Researcher: The target is a bacterial acyl carrier protein, and the binder is a nanobody, numbered sequentially along its chain.

Target sequence: MSSKETIRSFFGPELENNRVENGDSLLMAGIIDSLKMMDLITFLEKEFDVSIGDDELMPENFDSIEAIDAFILEKKAA

Starting nanobody: QVQLQESGGGLVQAGGSLRLSCAASGSILSIAIVGWYRQAPGKQREFVAISWGDLGGLAGSVKGRFTISRDNAKNTVYLQMNSLEPEDTAVYYCNVLYKRREYWGQGTQVTVSA

Predicted complex (target, then binder):
């Protein structure tokens, strides 16, 4: 699976049911909530073998599938 | 240790408005993820609203009626609830995720009468 497909799989069918595109805001769509963020971070660290710091928990890094994918790509390139 | 205090609940007639507040100890809300949740008797807790940085989101059931905002100087997040319906009756909880730790308030009761 592509990295974007992997990231989408965390959210399950809710993305398709709400017609959420990779560039759409996950917060405005009501897809992400505060409880899901901890699970998402753990999922990303495990699936992509990266470490996400507390100071990197910013909305610009996580508010869309594209943002998450770009953030992970930068983490892996460092 | 973050401590949260919700306020602003009460009894209101259908069609009315209430403004809930969630005040946090410390100056943490500029970088924290803040959520509002509610739980009606006999139901599971449900998501209502989220605020993170300059971004925010609302559950579909409250879009167009509720607004979330924050005042970082007062370290407080607000939930403005308009056009209230009896189905909005619940205990409303503030939740904060700060540095990967979750904090919950004790809740504030909102009761909407017909």
């Amino acid at each position: 699976m592509s990295s974007k497909e992997t990231i989408r799989s965390f959210f399950g069918p809710e993305l398709e049911n709400n017609r959420v595109e990779n560039g759409d805001s996950l917060l405005m769509a009501g897809i992400i909530d505060s409880l899901k963020m901890m699970d998402l971070i753990t999922f990303l660290e495990k699936e992509f073998d990266v470490s996400i710091g507390d100071d990197e928990l910013m909305p610009e890094n996580f508010d869309s599938i594209e943002a998450i994918d770009a953030f992970i790509l930068e983490k892996k390139a460092a | 240790q973050v401590q949260l205090q919700e306020s602003g609940g009460g009894l209101v007639q259908a069609g009315g408005s209430l403004r809930l507040s969630c005040a946090a100890s410390g100056s943490i809300l500029s970088i924290a993820i803040v959520g509002w949740y509610r739980q009606a008797p006999g139901k599971q807790r449900e998501f209502v609203a989220i605020s993170w940085g300059d971004l925010g989101g609302l559950a579909g059931s409250v879009k167009g009626r509720f607004t979330i905002s924050r005042d970082n100087a007062k370290n407080t997040v607000y939930l403005q609830m308009n056009s209230l319906e009896p189905e909005d009756t619940a205990v409303y909880y503030c939740n904060v995720l700060y540095k990967r730790r979750e904090y919950w308030g004790q809740g504030t009761q909102v009761t909407v009468s017909a």

What is the site like?

Modeller: It spans helices and loops, mixing hydrophobic target residues such as Leu27, Leu35, Met37 and Met38 with polar Ser34 and acidic Asp33, Glu45 and Asp54. All structures and binding outcomes here are computed, not measured. Each trial makes substitutions in the parent sequence, the best nanobody so far.

Researcher: The first trial combines G57F, N95S and R100L. Gly57 grazes target Leu27 and Met28, Asn95 hydrogen-bonds to target Ser34, and Arg100 forms salt bridges with target Glu45 and Asp54. Briefly, what happens to binding?

Modeller: The set is predicted to impair it greatly. No reliable pose emerges. Losing the salt bridges may contribute, but the three effects cannot be separated.

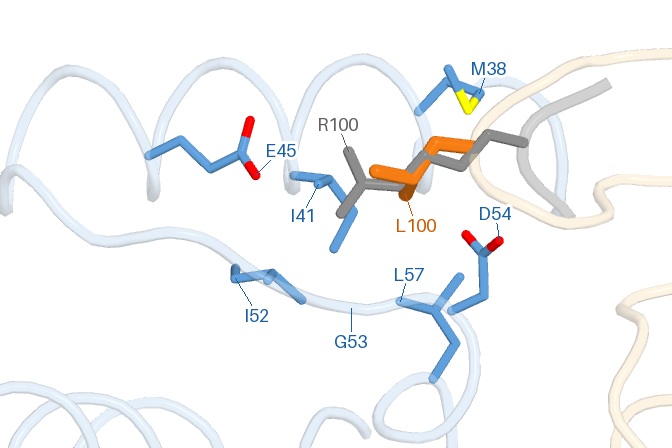
R100L is shown near target Met38, Glu45 and Asp54, with the old side chain gray, the new one orange and target residues blue. Each close-up shows one of several predicted models, with close polar atoms joined by dashes; a bond that most other predictions lack is treated as absent in the text.

Researcher: Binder Ile50 rests against target Leu27, Ile32 and Asp33. Characterise the outcome of I50F.

Modeller: Impaired predicted binding. The pose is uncertain, so it is only an inference that a rigid ring fits this space poorly.

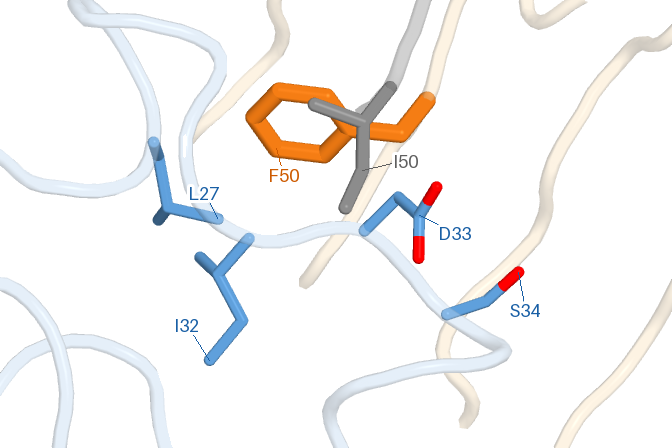
I50F is shown with target Leu27, Ile32, Asp33 and Ser34.

Researcher: Next come G35S, G56L and R100K. Gly35 skims target Ser34, Gly56 skims target Leu27 and Met28, and Arg100 has its salt bridges. Would this be a step backward?

Modeller: No, the prediction is more like standing still, and the parent sequence stays. Ser35 hydrogen-bonds to target Ser34, while binder Tyr37 loses its bond to that residue's backbone. Leu56 makes little contact, and Lys100 keeps the bridge to target Glu45. Gains and losses may cancel.

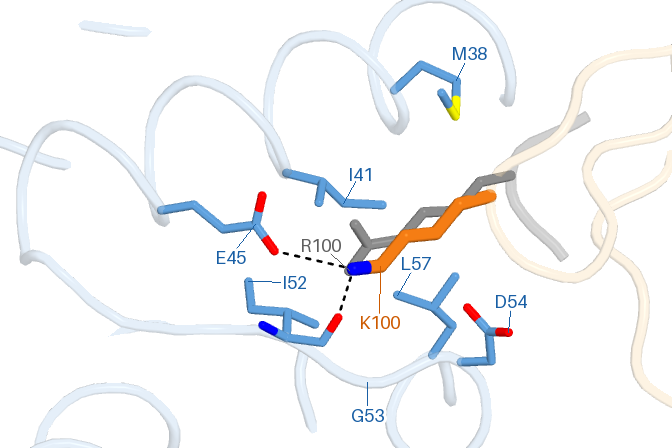
R100K is shown with target Glu45, Ile52 and Asp54.

Researcher: Consider I50W, W52Q and L97F. Ile50 meets target Leu27, Trp52 nestles among target residues including Met37, Leu57, Pro59 and Phe62, and Leu97 meets target Met37 and Met38. Is the change neutral?

Modeller: No, it is predicted to be highly detrimental, with no dependable pose. Removing Trp52's broad nonpolar surface is a plausible cause, though added bulk at the other positions could also matter.

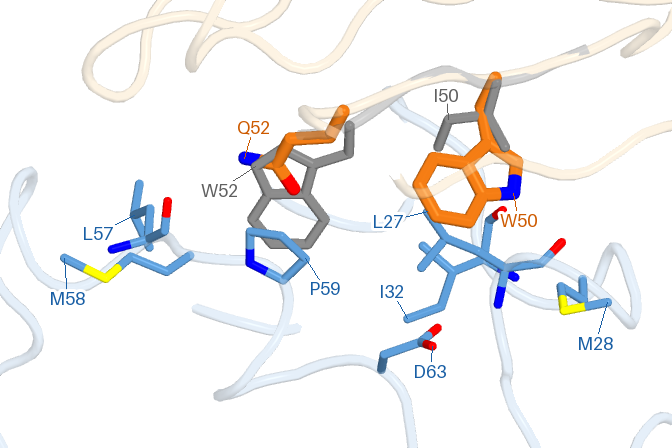
W52Q and I50W are laid onto the parent sequence's pose, near target Leu27, Leu57 and Pro59.

Researcher: Binder Leu55 contacts target Pro59 and Asp63, Gly56 brushes target Met28, and Asn95 bonds to target Ser34. Which direction does binding move with L55V, G56I and N95V?

Modeller: Downward, in the prediction. Val55 contacts target Leu27 instead, and Ile56 adds little. Val95 cannot hydrogen-bond through its side chain, and binder Tyr37 also loses its bonds to target Ser34, probably leaving that serine short of partners.

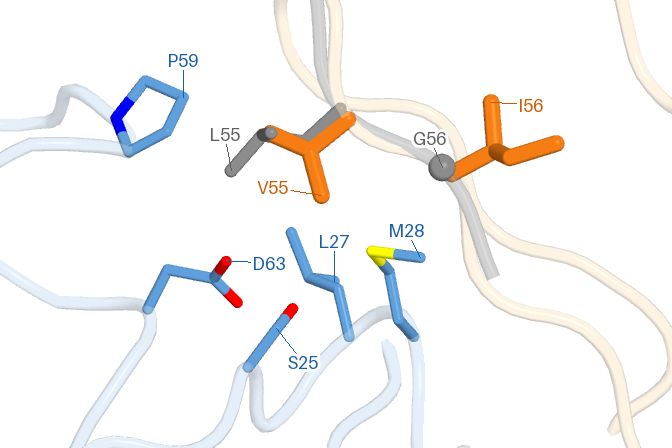
L55V and G56I are shown with target Leu27, Met28, Pro59 and Asp63.

Researcher: Binder Gly53 grazes target Pro59, Leu55 leans on it, and Leu58 skims target Leu27 and Gly30. Briefly: G53F, L55P and L58S, and binding?

Modeller: They are predicted to impair it, and the pose is unresolved. Replacing a flexible glycine and introducing proline both restrict the backbone, which might distort CDR2.

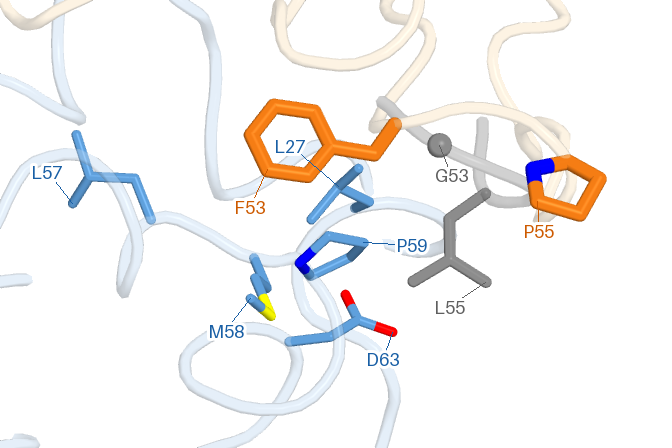
G53F and L55P are laid onto the parent sequence's pose, near target Met58, Pro59 and Asp63.

Researcher: Now G53H, K99N and R100F. Gly53 brushes target Pro59, Lys99 lies against target Asp54, and Arg100 supplements its salt bridges with a hydrogen bond to target Ile52's backbone. Characterise the outcome.

Modeller: Impaired binding, as modelled. His53 meets target Met58 and Pro59, while Asn99 hardly reaches target Asp54. Phe100 contacts target Met38, Ile41 and Leu57, among others, but that apparently fails to repay the lost polar bonds.

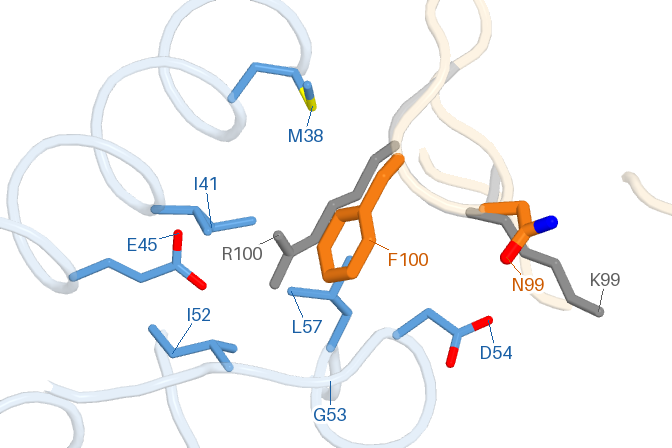
R100F and K99N are shown with target Met38, Ile41, Glu45 and Asp54.

Researcher: Binder Glu102, in CDR3, only just reaches target Ser34 and Leu35. Would E102G be a step backward?

Modeller: Yes, predicted binding worsens. Gly102 makes no lasting contact with the target, and glycine may also loosen the loop.

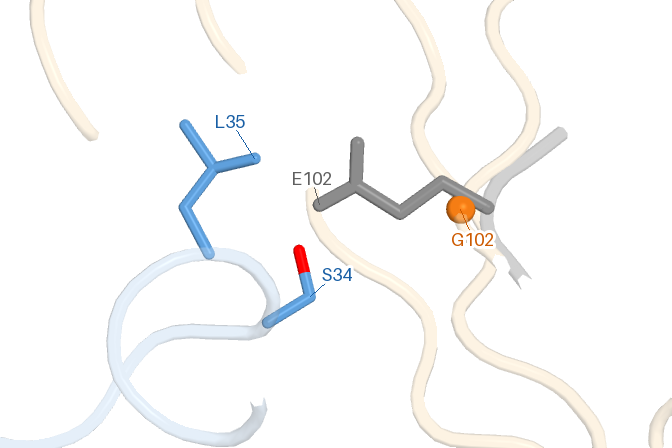
E102G is shown with target Ser34 and Leu35.

Researcher: Binder Gly57 lightly touches target Leu27 and Met28. Is G57E neutral for binding?

Modeller: No, it is computed to be detrimental. Glu57 settles against both residues, but binder Tyr37 loses its packing against target Asp33 and its bonds to the backbone of target Ser34 and Leu35. The added side chain may shift the binder, and its charge is a poor match for nonpolar neighbours.

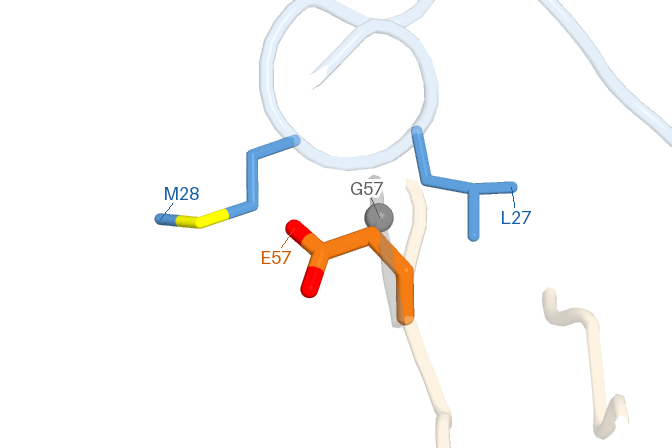
G57E is shown with target Leu27 and Met28.

Researcher: Binder Ile50 touches target Leu27, Leu97 touches target Met37 and Met38, and Arg100 pairs with target Glu45 and Asp54. Where does binding move with I50Y, L97Q and R100Y?

Modeller: Sharply downward, by prediction, with no trustworthy pose. Crowding, lost hydrophobic contact and lost charge could each contribute.

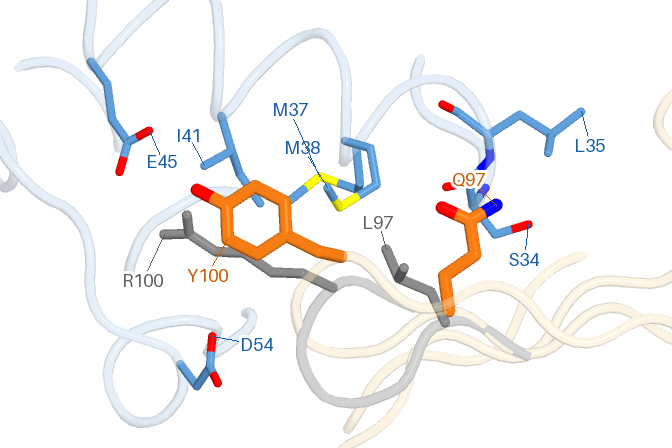
R100Y and L97Q are laid onto the parent sequence's pose, near target Met37, Met38, Glu45 and Asp54.

Researcher: Next are I50V, G56R and E102R. Ile50 sits against target Leu27, Ile32 and Asp33, while Gly56 skims target Met28 and Glu102 skims target Leu35. Briefly, their effect on binding?

Modeller: They are expected to impair it. With no reliable pose, the contacts cannot explain why.

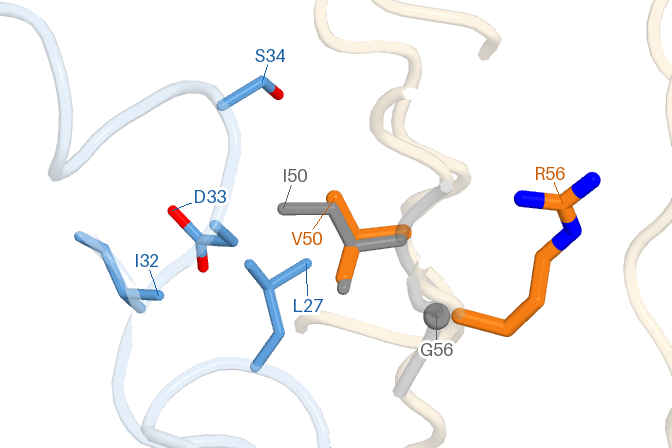
I50V and G56R are shown with target Leu27, Ile32 and Asp33.

Researcher: E102W replaces the glutamate that grazes target Ser34 and Leu35. Characterise the binding outcome.

Modeller: Impaired, according to the prediction. Yet Trp102 lies against target Leu35 and Met38, and binder Trp52 gains a hydrogen bond to target Leu57's backbone. These contacts do not explain the decline, though tryptophan may be too bulky here.

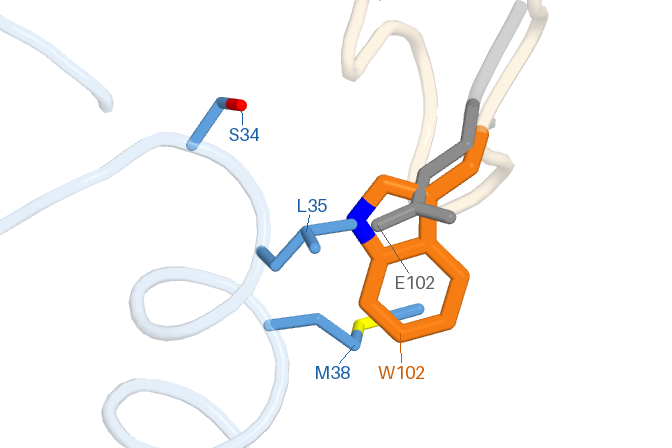
E102W is shown with target Ser34, Leu35 and Met38.

Researcher: Binder Arg100 bridges to target Glu45 and Asp54 and bonds to target Ile52's backbone. Would R100K alone be a step backward?

Modeller: No, predicted binding roughly stands still, and the substitution is not kept. Lys100 preserves the Glu45 bridge and the Ile52 bond, and touches Asp54 without a salt bridge. That suggests the Asp54 bridge is dispensable.

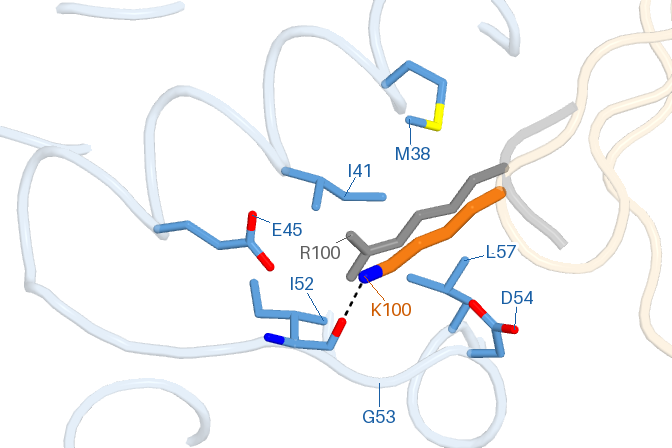
R100K is shown with target Met38, Glu45, Ile52 and Asp54.

Researcher: Return to binder Glu102 and its faint contact with target Ser34 and Leu35. Is E102L neutral?

Modeller: No, it is predicted to be beneficial, and it joins the parent sequence. Leu102 rests against target Leu35 and Met38, although binder Arg100 loses its bridge to target Asp54. A nonpolar side chain probably suits this patch, but tryptophan reaches the same residues and fares worse, so size or shape seems to matter too.

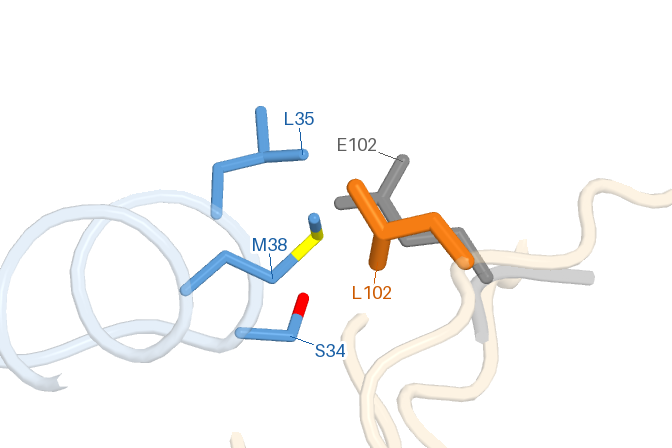
E102L is shown with target Ser34, Leu35 and Met38.

Researcher: In this parent sequence, Ile50 contacts target Leu27, Ile32 and Asp33, Leu97 contacts target Met37 and Met38, and Arg100 holds target Glu45 and Ile52. Which way does binding move with I50V, L97F and R100T?

Modeller: Downward, as computed. Phe97 adds target Ser34 and Ile41, but Val50 loses target Ile32, and Thr100 makes only glancing contacts. The missing salt bridge is a likely contributor, though it is not isolated.

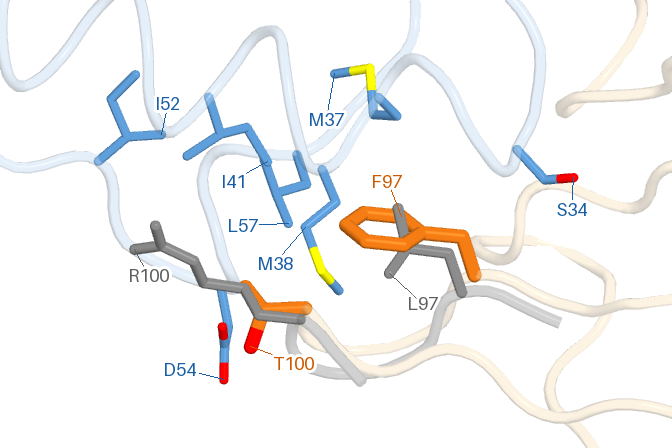
L97F and R100T are shown with target Met37, Met38, Ile41 and Asp54.

Researcher: R100D alone replaces the arginine bonded to target Glu45 and Ile52. Briefly, what does it do to binding?

Modeller: It is predicted to impair it severely, leaving no credible pose. Aspartate is short and negative, so it probably forfeits those bonds and is repelled by target Glu45 and Asp54.

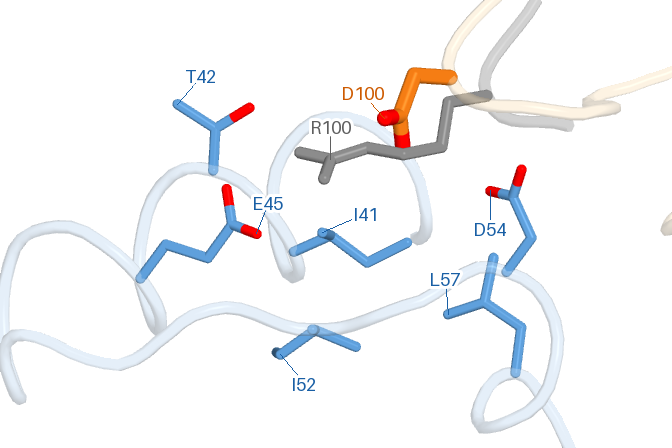
R100D is shown with target Glu45, Ile52 and Asp54.

Researcher: Binder Lys99 touches target Asp54, Arg100 pairs with target Glu45, and Leu102 covers target Leu35 and Met38. Characterise K99R, R100W and L102I together.

Modeller: Impaired predicted binding. Arg99 gains a salt bridge to target Asp54, and Ile102 keeps leucine's partners. Trp100 lies against target Ile41, Leu57 and their neighbours without arginine's polar bonds, and binder Leu97 loses target Met37. The new bridge apparently cannot cover those losses.

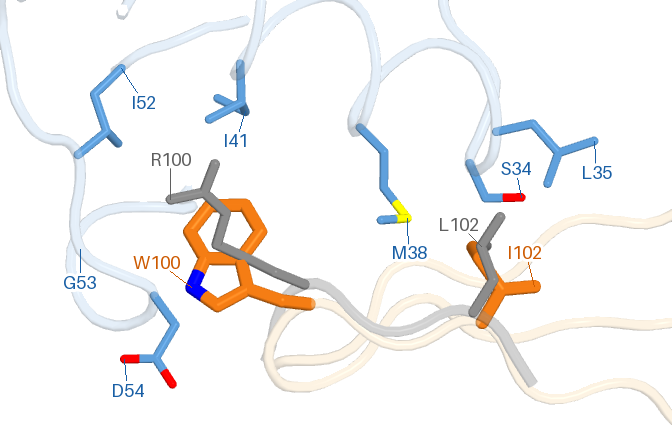
R100W and L102I are shown with target Leu35, Met38, Ile41 and Asp54.

Researcher: Binder Ile33 contacts target Ser34 and Met37, Gly35 grazes target Ser34, and Leu102 meets target Leu35 and Met38. Would I33V, G35A and L102F be a step backward?

Modeller: No, a large predicted step forward, and all three are kept. Phe102 spans target Ser34, Leu35 and Met38. Val33 retains only Ser34, which Ala35 just brushes. Binder Arg100 regains target Met38, while binder Ile50, Trp52 and Trp104 lose target Ile32, Leu27 and Leu35, respectively. The phenyl ring may cover the patch well without tryptophan's bulk, but no substitution can be credited alone, and the contacts hardly explain so large a gain.

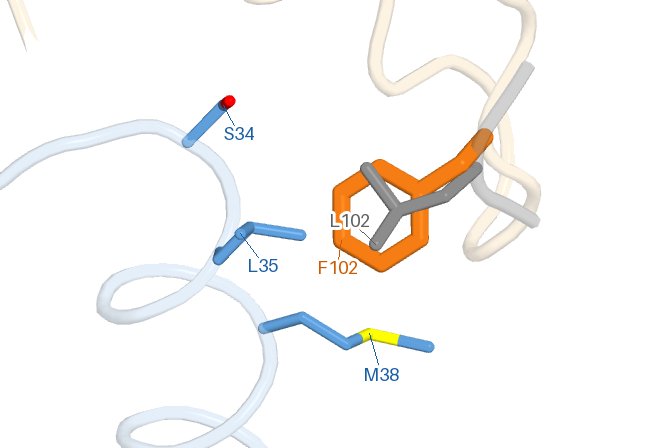
L102F is shown with target Ser34, Leu35 and Met38.

Researcher: Which design is best overall?

Modeller: The one carrying I33V, G35A and E102F relative to the start. Its predicted binding is far better, and its interface is modelled with confidence.

Final nanobody: QVQLQESGGGLVQAGGSLRLSCAASGSILSIAVVAWYRQAPGKQREFVAISWGDLGGLAGSVKGRFTISRDNAKNTVYLQMNSLEPEDTAVYYCNVLYKRRFYWGQGTQVTVSA

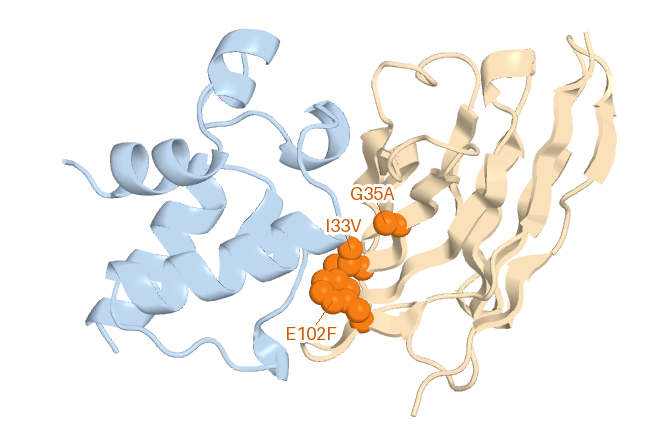
The whole final complex is shown with the target pale blue, the binder pale orange and the side chains that differ from the start as orange spheres.

Researcher: What does this target want from a binder?

Modeller: The predictions favor hydrogen bonds surrounded by well-fitted hydrophobic contacts. Binder Tyr37 and Asn95 bond to target Ser34, with Tyr37 also holding target Asp33. Binder Trp52 and Leu55 cover the area around target Pro59, Ile50 meets target Leu27, and Leu97 meets target Met37 and Met38. Of these, only Ile50 is substituted alone, so the others' importance is less certain.

In CDR3, they favor a long, positive side chain at position 100, arginine or lysine, reaching target Glu45 and the Ile52 backbone. At position 102 they favor a hydrophobe against target Leu35 and Met38: leucine, or phenylalanine alongside binder Val33 and Ala35.

They disfavor aspartate at binder position 100, glutamate at 57, phenylalanine at 50, and glycine or tryptophan at 102. Every combination that removes the positive charge at 100 or replaces Ile50 also fares worse. Extra contacts alone do not ensure better predicted binding, especially when they cost the bonds to target Ser34 or Glu45.